The target is a DUF4189 domain-containing protein from Stenotrophomonas; the sequence used here may be just one domain of it. Its binding site is built mainly from strands and loops, and offers an exposed tryptophan with both nonpolar and polar neighbours.

Target sequence: MYPIGGQGVQGCAPIPGASSGGSATIPTPPPRPLGEWVKTWGALAGSSSGSEGGASVGEPSERAAKGTAISNCEKNGGRCRIEFTYQNQCVAAVTSELASTGTQYASSGTVESAGEQAMRDCQAAGGAHCRIIYSECSAPVFRKY

Starting minibinder, 63 residues: MSEEEFEQMMEQFKEFMMNNPNMPGYSKTAGSDDEPKPNQSGEENMLAMMQKYREAWEKEQAQ

A model of the two together, with the target as the first chain:
């Protein structure tokens, strides 16, 4: 079975093995980590009237991201609510001239892909003159020890 | 940060992403509901992020 190069499961498989032929080949432990990667969160908030918005990015938790986005959105005394949250990804927000369409949000590994998706969503919802009003990335950050 | 440290950091990033799969954000187009959908494979997302980290590191080195 294995002999055929069709170890189609080869992806991966082997490994360690391949060779760890004996205790003398069991390698040293992996190098000590230089630091650690941590997740980051972002959020978008908007007011009920649609005239105010707020955003956060790079926050250490979803709760922190939500709080910051709301605080930014409510700076002038309005009431806002969370419209979208994301982590370790990029976001785009698209709106149109028709308020009934609302704001469309999408996230992806790039702002370009997120924007394309949110534009499609806006158009599918019947939006007129859809345009990107926000894009950003909340990527993991490295914390050196 | 030296290039050796950067390379070590990037190897840790790969392990981090494998242990914390890339979570797609939420999209409101999935059947016009609030159900999120991934827009891109996790590997493609990881590689895109790694490229951005390298570009940022290179910019820092040029200063």
């Amino acid at each position: 079975m294995y002999p055929i190069g069709g170890q189609g499961v080869q992806g991966c498989a082997p490994i360690p093995g391949a060779s760890s032929g004996g205790s003398a080949t069991i390698p040293t432990p992996p190098p000590r980590p230089l630091g650690e990667w941590v997740k980051t969160w972002g959020a978008l908030a908007g007011s009920s009237s649609g005239s105010e918005g707020g955003a956060s990015v790079g926050e250490p938790s979803e709760r922190a991201a939500k709080g910051t986005a709301i605080s930014n959105c409510e700076k002038n005394g309005g009431r806002c609510r969370i419209e979208f949250t994301y982590q370790n990804q990029c976001v785009a927000a698209v709106t149109s001239e028709l308020a009934s369409t609302g704001t469309q949000y999408a996230s992806s590994g790039t702002v370009e892909s997120a924007g394309e998706q949110a534009m499609r969503d806006c158009q599918a919802a019947g939006g007129a003159h859809c345009r990107i009003i926000y894009s950003e990335c909340s990527a993991p950050v490295f914390r050196k020890y | 940060m030296s290039e050796e440290e950067f390379e070590q950091m990037m190897e840790q990033f790969k392990e981090f992403m494998m242990n914390n799969p890339n979570m797609p954000g939420y999209s409101k187009t999935a059947g016009s509901d609030d159900e999120p959908k991934p827009n891109q494979s996790g590997e493609e997302n990881m590689l895109a992020m790694m490229q951005k980290y390298r570009e940022a590191w290179e910019k820092e080195q040029a200063q």

All structures and changes in binding described here are computed predictions, and none has been checked by experiment.

At the start, the binder's first helix surrounds target W37 with M9, M10, F13 and F16, while its E5 and Q8 lie against target L34. From the binder's second helix, M49 rests on target P140 and Y53 on target W37. Each design modifies the running best, initially this starting sequence.

We try E5R with M23Y, and predicted binding holds steady. In the first helix, arginine still lies against target L34 but gives up the salt bridge to target K144. The loop tyrosine, like the methionine before it, only grazes target Q89. Neither substitution is kept.

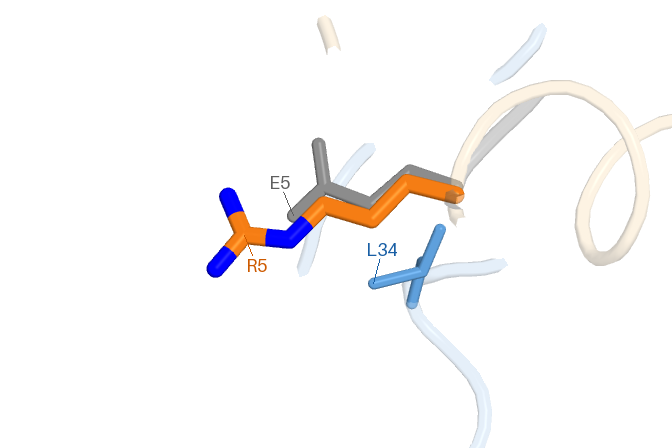
E5R beside target L34, with the old binder overlaid on the new pose; close-ups show the old side chain in gray, the new in orange and target residues in blue. Each close-up shows one of several predicted models, with close polar atoms joined by dashes; a bond that most other predictions lack is treated as absent in the text.

Consider E5D with N45D. Modelled affinity is neither raised nor lowered. The shorter acid at binder position 5 loses the salt bridge to target K144, while D45, in the second helix, keeps its contacts with target G109 and adds a hydrogen bond to target S108. These changes may cancel, or may both matter little. The running best stands.

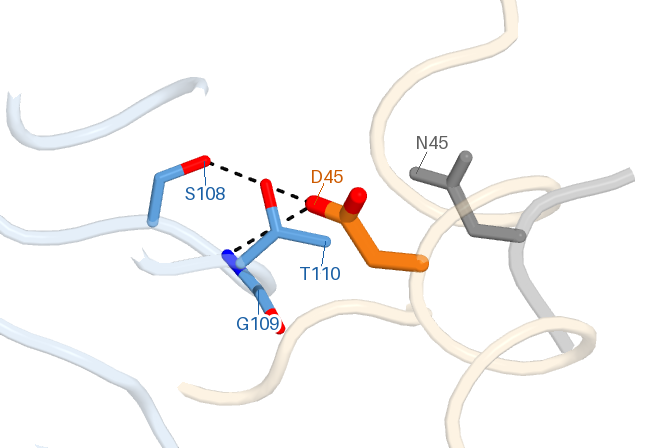
N45D with target S108, G109 and T110, the old binder overlaid on the new pose.

Grafting N22Y and M23Q onto the running best leaves its predicted grip unchanged. These loop positions previously just brushed the target. Now the tyrosine hydrogen-bonds to target Q89 and the S107 backbone, and the glutamine's backbone bonds to target Q89. New hydrogen bonds need not pay, perhaps because they replace bonds to water. The pair is set aside.

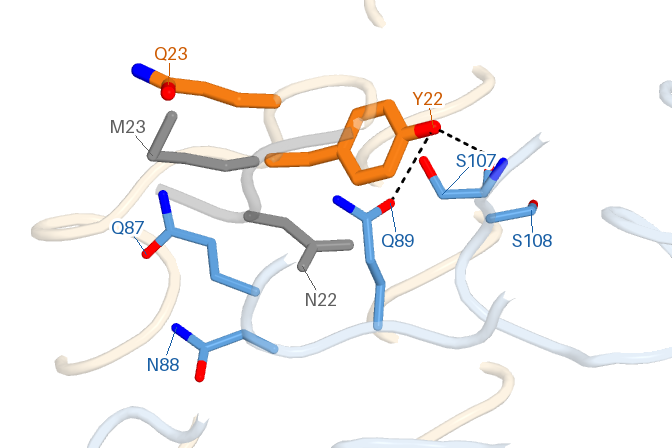
N22Y and M23Q with target Q87, N88, Q89, S107 and S108.

We try T29D, and binding holds steady in the model. In this pose, neither threonine nor aspartate at this position in the binder's first strand makes lasting contact with the target. Threonine stays.

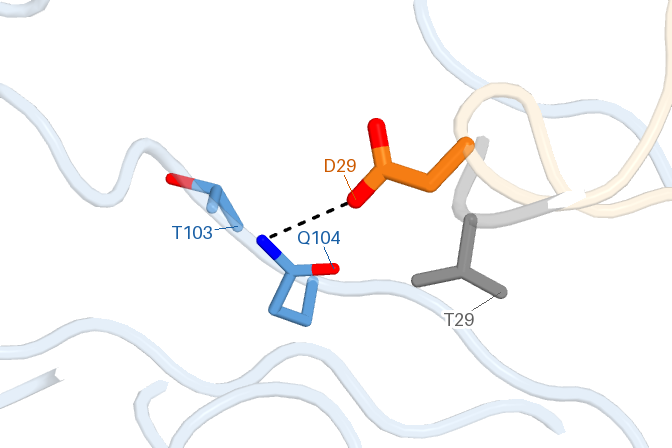
T29D with target T103 and Q104, the old binder overlaid on the new pose.

Consider M10R. Relative to the running best, predicted affinity is lowered. The first-helix methionine lies against target W37, whereas the arginine design cannot be placed reliably. A charge is plausibly unwelcome in this nonpolar cluster, though there is no dependable structure to confirm that. Methionine is retained.

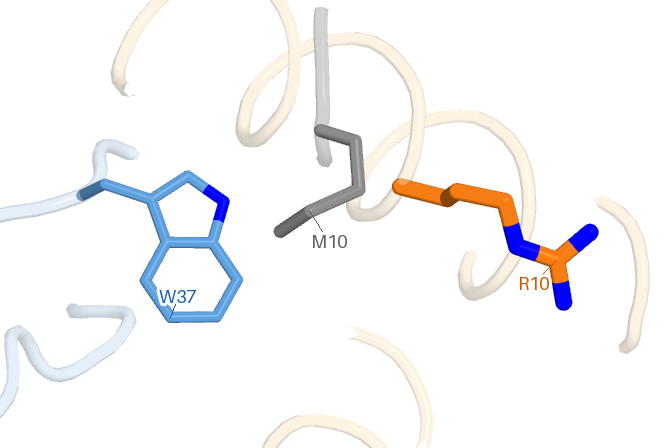
M10R beside target W37.

Grafting P24Q onto the running best greatly improves its predicted grip. The loop proline only skims target Q89 and S107; glutamine makes a backbone hydrogen bond to target Q89. Elsewhere, binder Y26 pairs backbones with target S107, binder S27 bonds to target D121, and binder F16 reaches target N88. Proline lacks an amide hydrogen and restricts the chain, so removing it probably lets the adjoining strand settle against the target. This design becomes the running best.

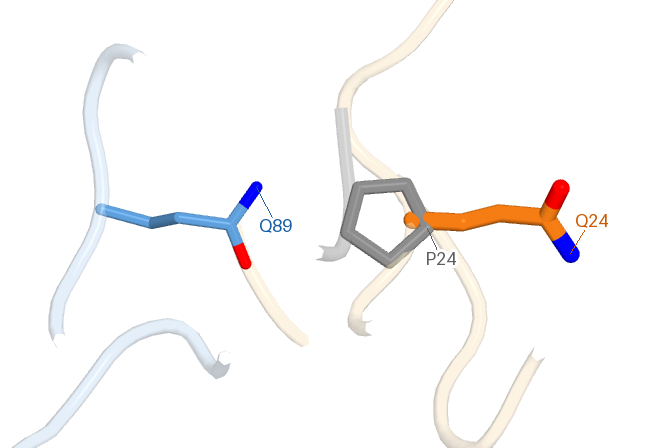
P24Q beside target Q89.

We try M49T, and predicted binding drops sharply. From the second helix, methionine spans target G109 and P140, while threonine scarcely reaches G109. The salt bridge from binder K52 to target E112 also goes, as does the contact of binder M10 with target W37. A short, beta-branched residue seems unable to fill this space, and is also less suited to a helix. The substitution is discarded.

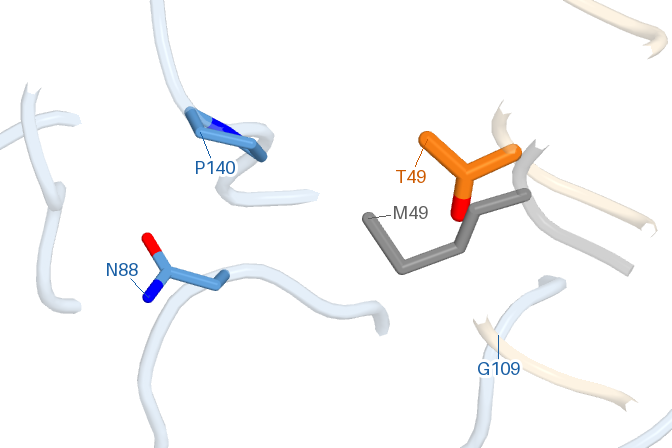
M49T with target N88, G109 and P140.

Consider E5N. Computed affinity stays about where it was. Asparagine preserves the contact with target L34 but cannot form the salt bridge to target K144, suggesting that this charge pair contributes little. Glutamate remains.

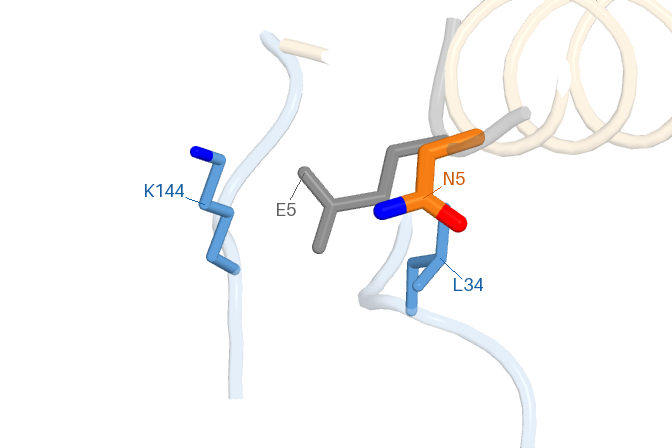
E5N with target L34 and K144.

Grafting F16M and A30P onto the running best greatly loosens its modelled grip. In the first helix, methionine keeps the phenylalanine's contacts with target W37, K39 and P140 but misses V38 and N88. In the loop after the first strand, proline loses alanine's backbone hydrogen bond to target T103 and its contact with target Y105. Either the missing ring or the broken backbone pairing could be responsible, and neither substitution is kept.

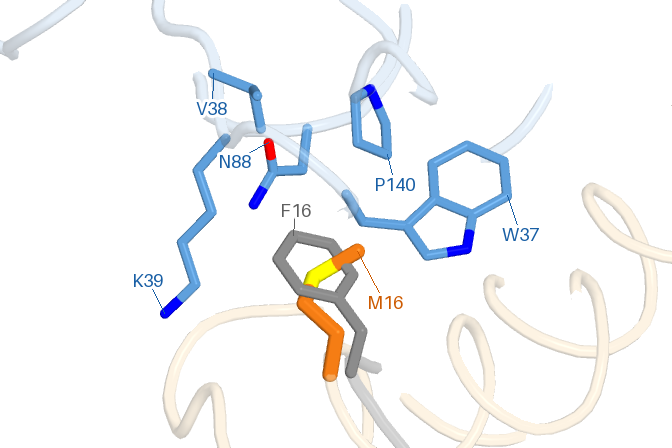
F16M with target W37, V38, K39, N88 and P140.

We try E5D alone, and predicted binding holds steady. Again the contact with target L34 survives while the salt bridge to target K144 disappears, so the bridge looks dispensable. The running best is unchanged.

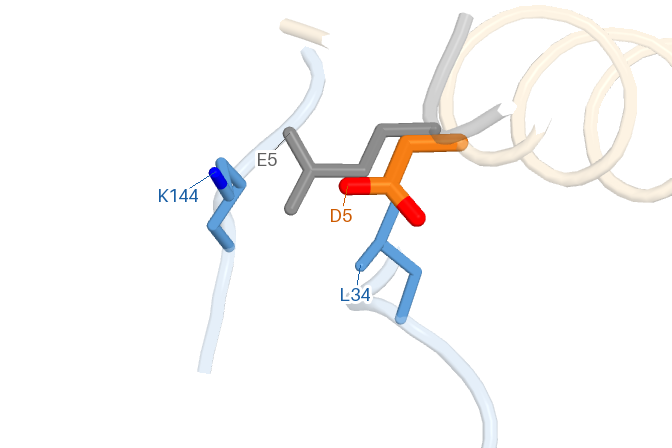
E5D with target L34 and K144.

Consider Q8V. Expected affinity is neither raised nor lowered. The first-helix glutamine bonds to the backbone of target R32 and lies against L34, while valine hardly reaches either. Binder Q12 gains contact with target P33, which may compensate, or this edge of the interface may simply be tolerant. Glutamine stays.

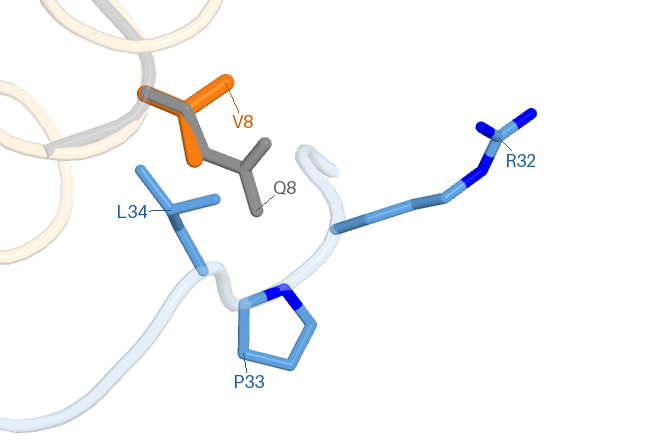
Q8V with target R32, P33 and L34.

Adding N20D and K28Y to the running best leaves its predicted grip unchanged. Binder loop position 20 goes from glancing contacts to a salt bridge with target K39. In the first strand, tyrosine trades lysine's salt bridge and hydrogen bond to target E83 for packing against that residue, and removes a positive charge near target R81. Gains and losses may balance, and the pair is not adopted.

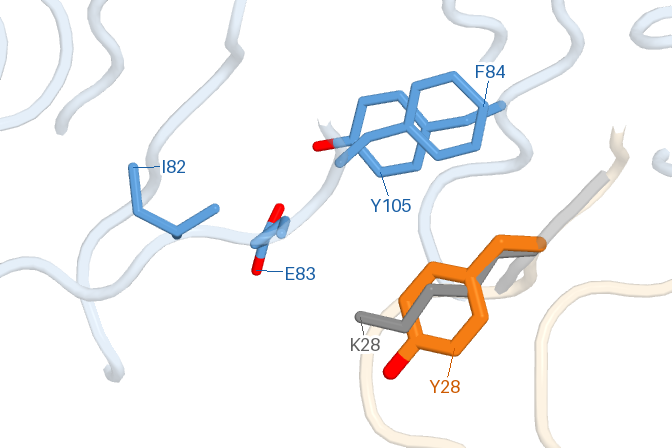
K28Y with target I82, E83, F84 and Y105.

We try A30L, and binding drops in the model. Leucine keeps the backbone pairing with target T103 but leans on target E83 instead of Y105. Target E83 in turn loses its salt bridge to binder K28 and its hydrogen bond to binder G31. The extra bulk appears to disturb its neighbours, so alanine is retained.

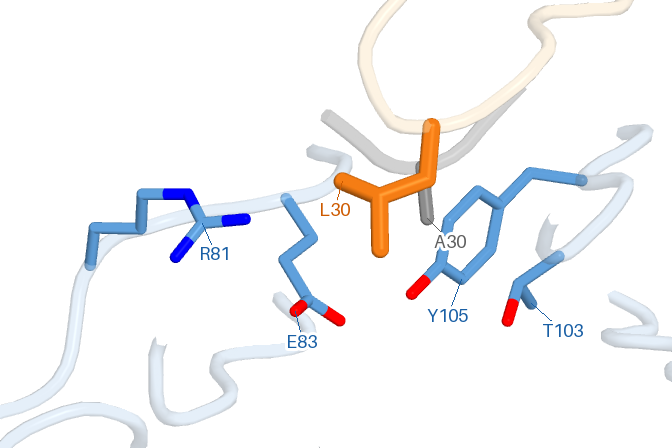
A30L with target R81, E83, T103 and Y105.

Consider Y26N with K28Y. Relative to the running best, predicted affinity is raised. Both strand positions keep their backbone pairing, with target S107 and Y105 respectively. Binder Y28 lies against target E83 and F84, giving up the lysine's salt bridge but also its likely repulsion from target R81, and binder N45 gains a bond to target Q89. K28Y gave no net benefit alongside N20D, and neither of the present substitutions is tested alone, so the credit belongs to the pair. Both are carried forward.

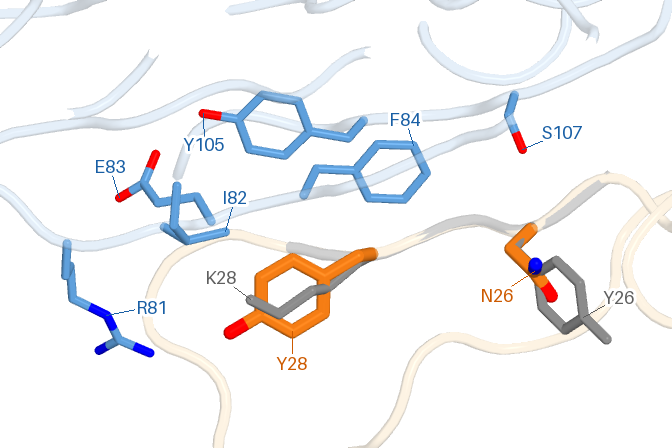
Y26N and K28Y with target R81, I82, E83, F84, Y105 and S107.

Grafting M49Q onto the running best improves its computed grip. Glutamine keeps the contact with target G109 and exchanges packing against target P140 for a hydrogen bond to the backbone of target N88. Nearby, binder Q40 takes over contacts with target S108 and G109 from binder N45. Glutamine probably suits this spot because it combines methionine's reach and flexibility with a polar tip. This is the new running best.

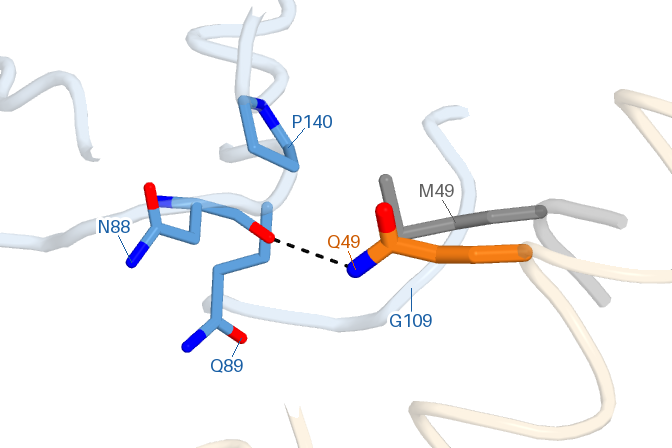
M49Q with target N88, Q89, G109 and P140.

We try N22D, and predicted binding holds steady. Either loop residue only brushes target Q87 and Q89, leaving the new charge with no evident partner. Asparagine stays.

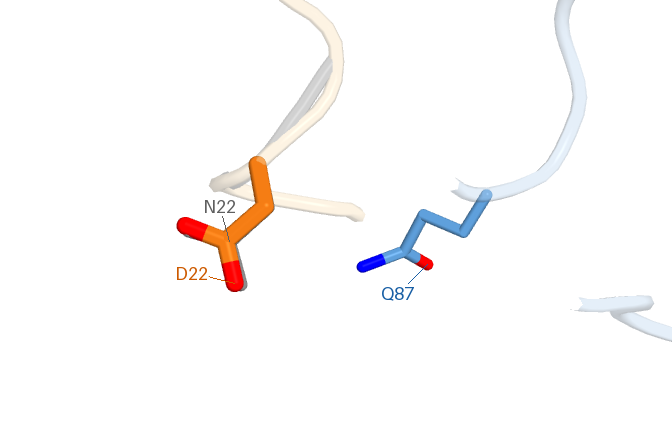
N22D beside target Q87.

Consider F13L with N20H. Modelled affinity is greatly lowered. Leucine still touches target W37, while histidine replaces a hydrogen bond to target Q87 with packing against target K39. Along the first helix, binder E5, Q8 and M10 lose contacts with target K144, L34 and W37 respectively. That suggests the helix sits less well, although the blame cannot be assigned to either substitution alone. Both are discarded.

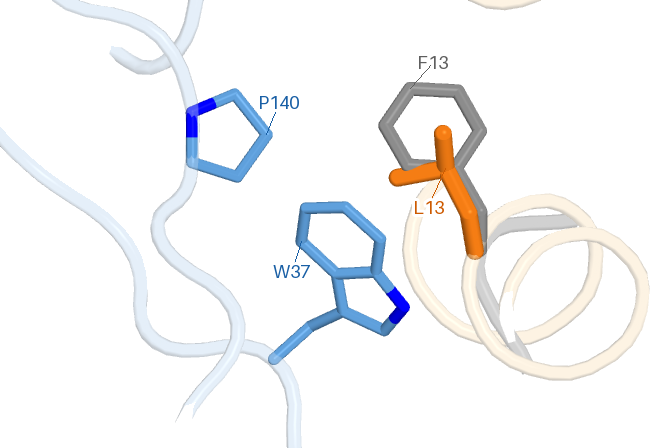
F13L with target W37 and P140.

Grafting Q49F onto the running best greatly loosens its predicted grip. The ring touches target N88, Q89, C90, A139 and P140, but glutamine's bond to the target N88 backbone and its contact with G109 are gone. Binder N20 and M23 also lose their hold on target Q87 and Q89. A bulky ring may wedge neighbouring contacts apart even while making its own. Glutamine is retained.

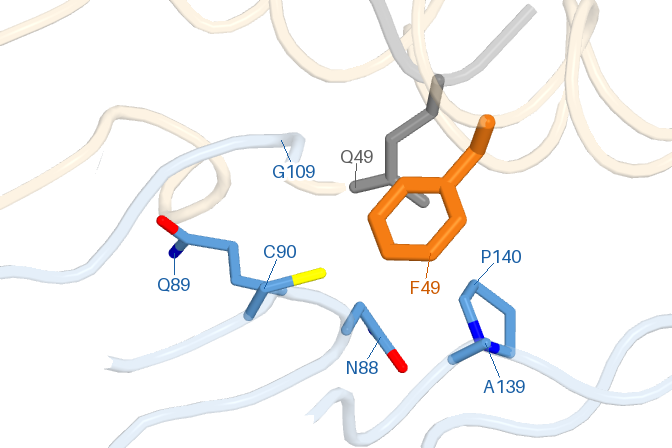
Q49F with target N88, Q89, C90, G109, A139 and P140.

We try Q49H, and predicted binding drops steeply. Histidine keeps the hydrogen bond to the target N88 backbone, so that bond alone is not enough. Like phenylalanine, it leaves target G109 for A139 and P140, while binder F16 loses contact with target N88, and binder M23 and N45 with target Q89. Shape seems to matter here as well as polarity, and the running best stands.

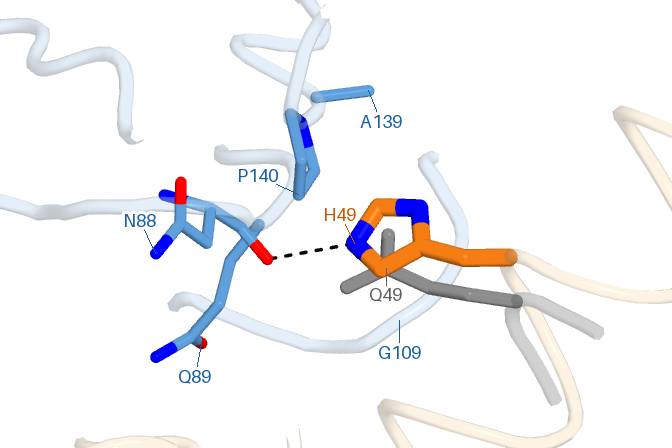
Q49H with target N88, Q89, G109, A139 and P140.

The best design overall carries P24Q, Y26N, K28Y and M49Q. It is predicted to bind far better than the start, and its interface is modelled with confidence.

Final sequence: MSEEEFEQMMEQFKEFMMNNPNMQGNSYTAGSDDEPKPNQSGEENMLAQMQKYREAWEKEQAQ

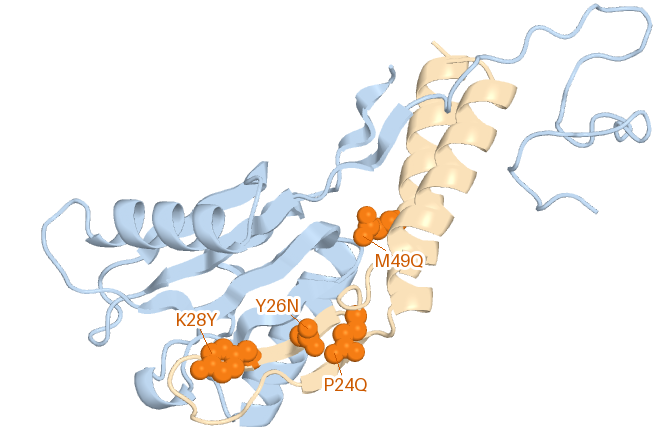
The whole final complex, with the target in pale blue, the binder in pale orange and side chains that differ from the start as orange spheres.

For this target, the predictions favor a nonpolar cluster around target W37, supplied by binder M9, M10, F13, F16 and Y53. Keep arginine out of binder position 10. Retaining the aromatic rings at 13 and 16 also looks prudent, although each was replaced only alongside another substitution.

They also favor a binder strand and adjoining loop that pair backbones with target S107, Y105 and T103. On the binder, this works best with glutamine instead of proline at 24, asparagine at 26 together with tyrosine at 28, and a small alanine at 30, where designs carrying leucine or proline fare worse.

At binder position 49, the predictions prefer a long, flexible, unbranched side chain, ideally glutamine, which reaches both target G109 and the N88 backbone; avoid threonine and rings there. Binder positions 5, 8, 22 and 23 tolerate the substitutions tried, and adding or removing polar contacts at these positions makes little difference to predicted binding.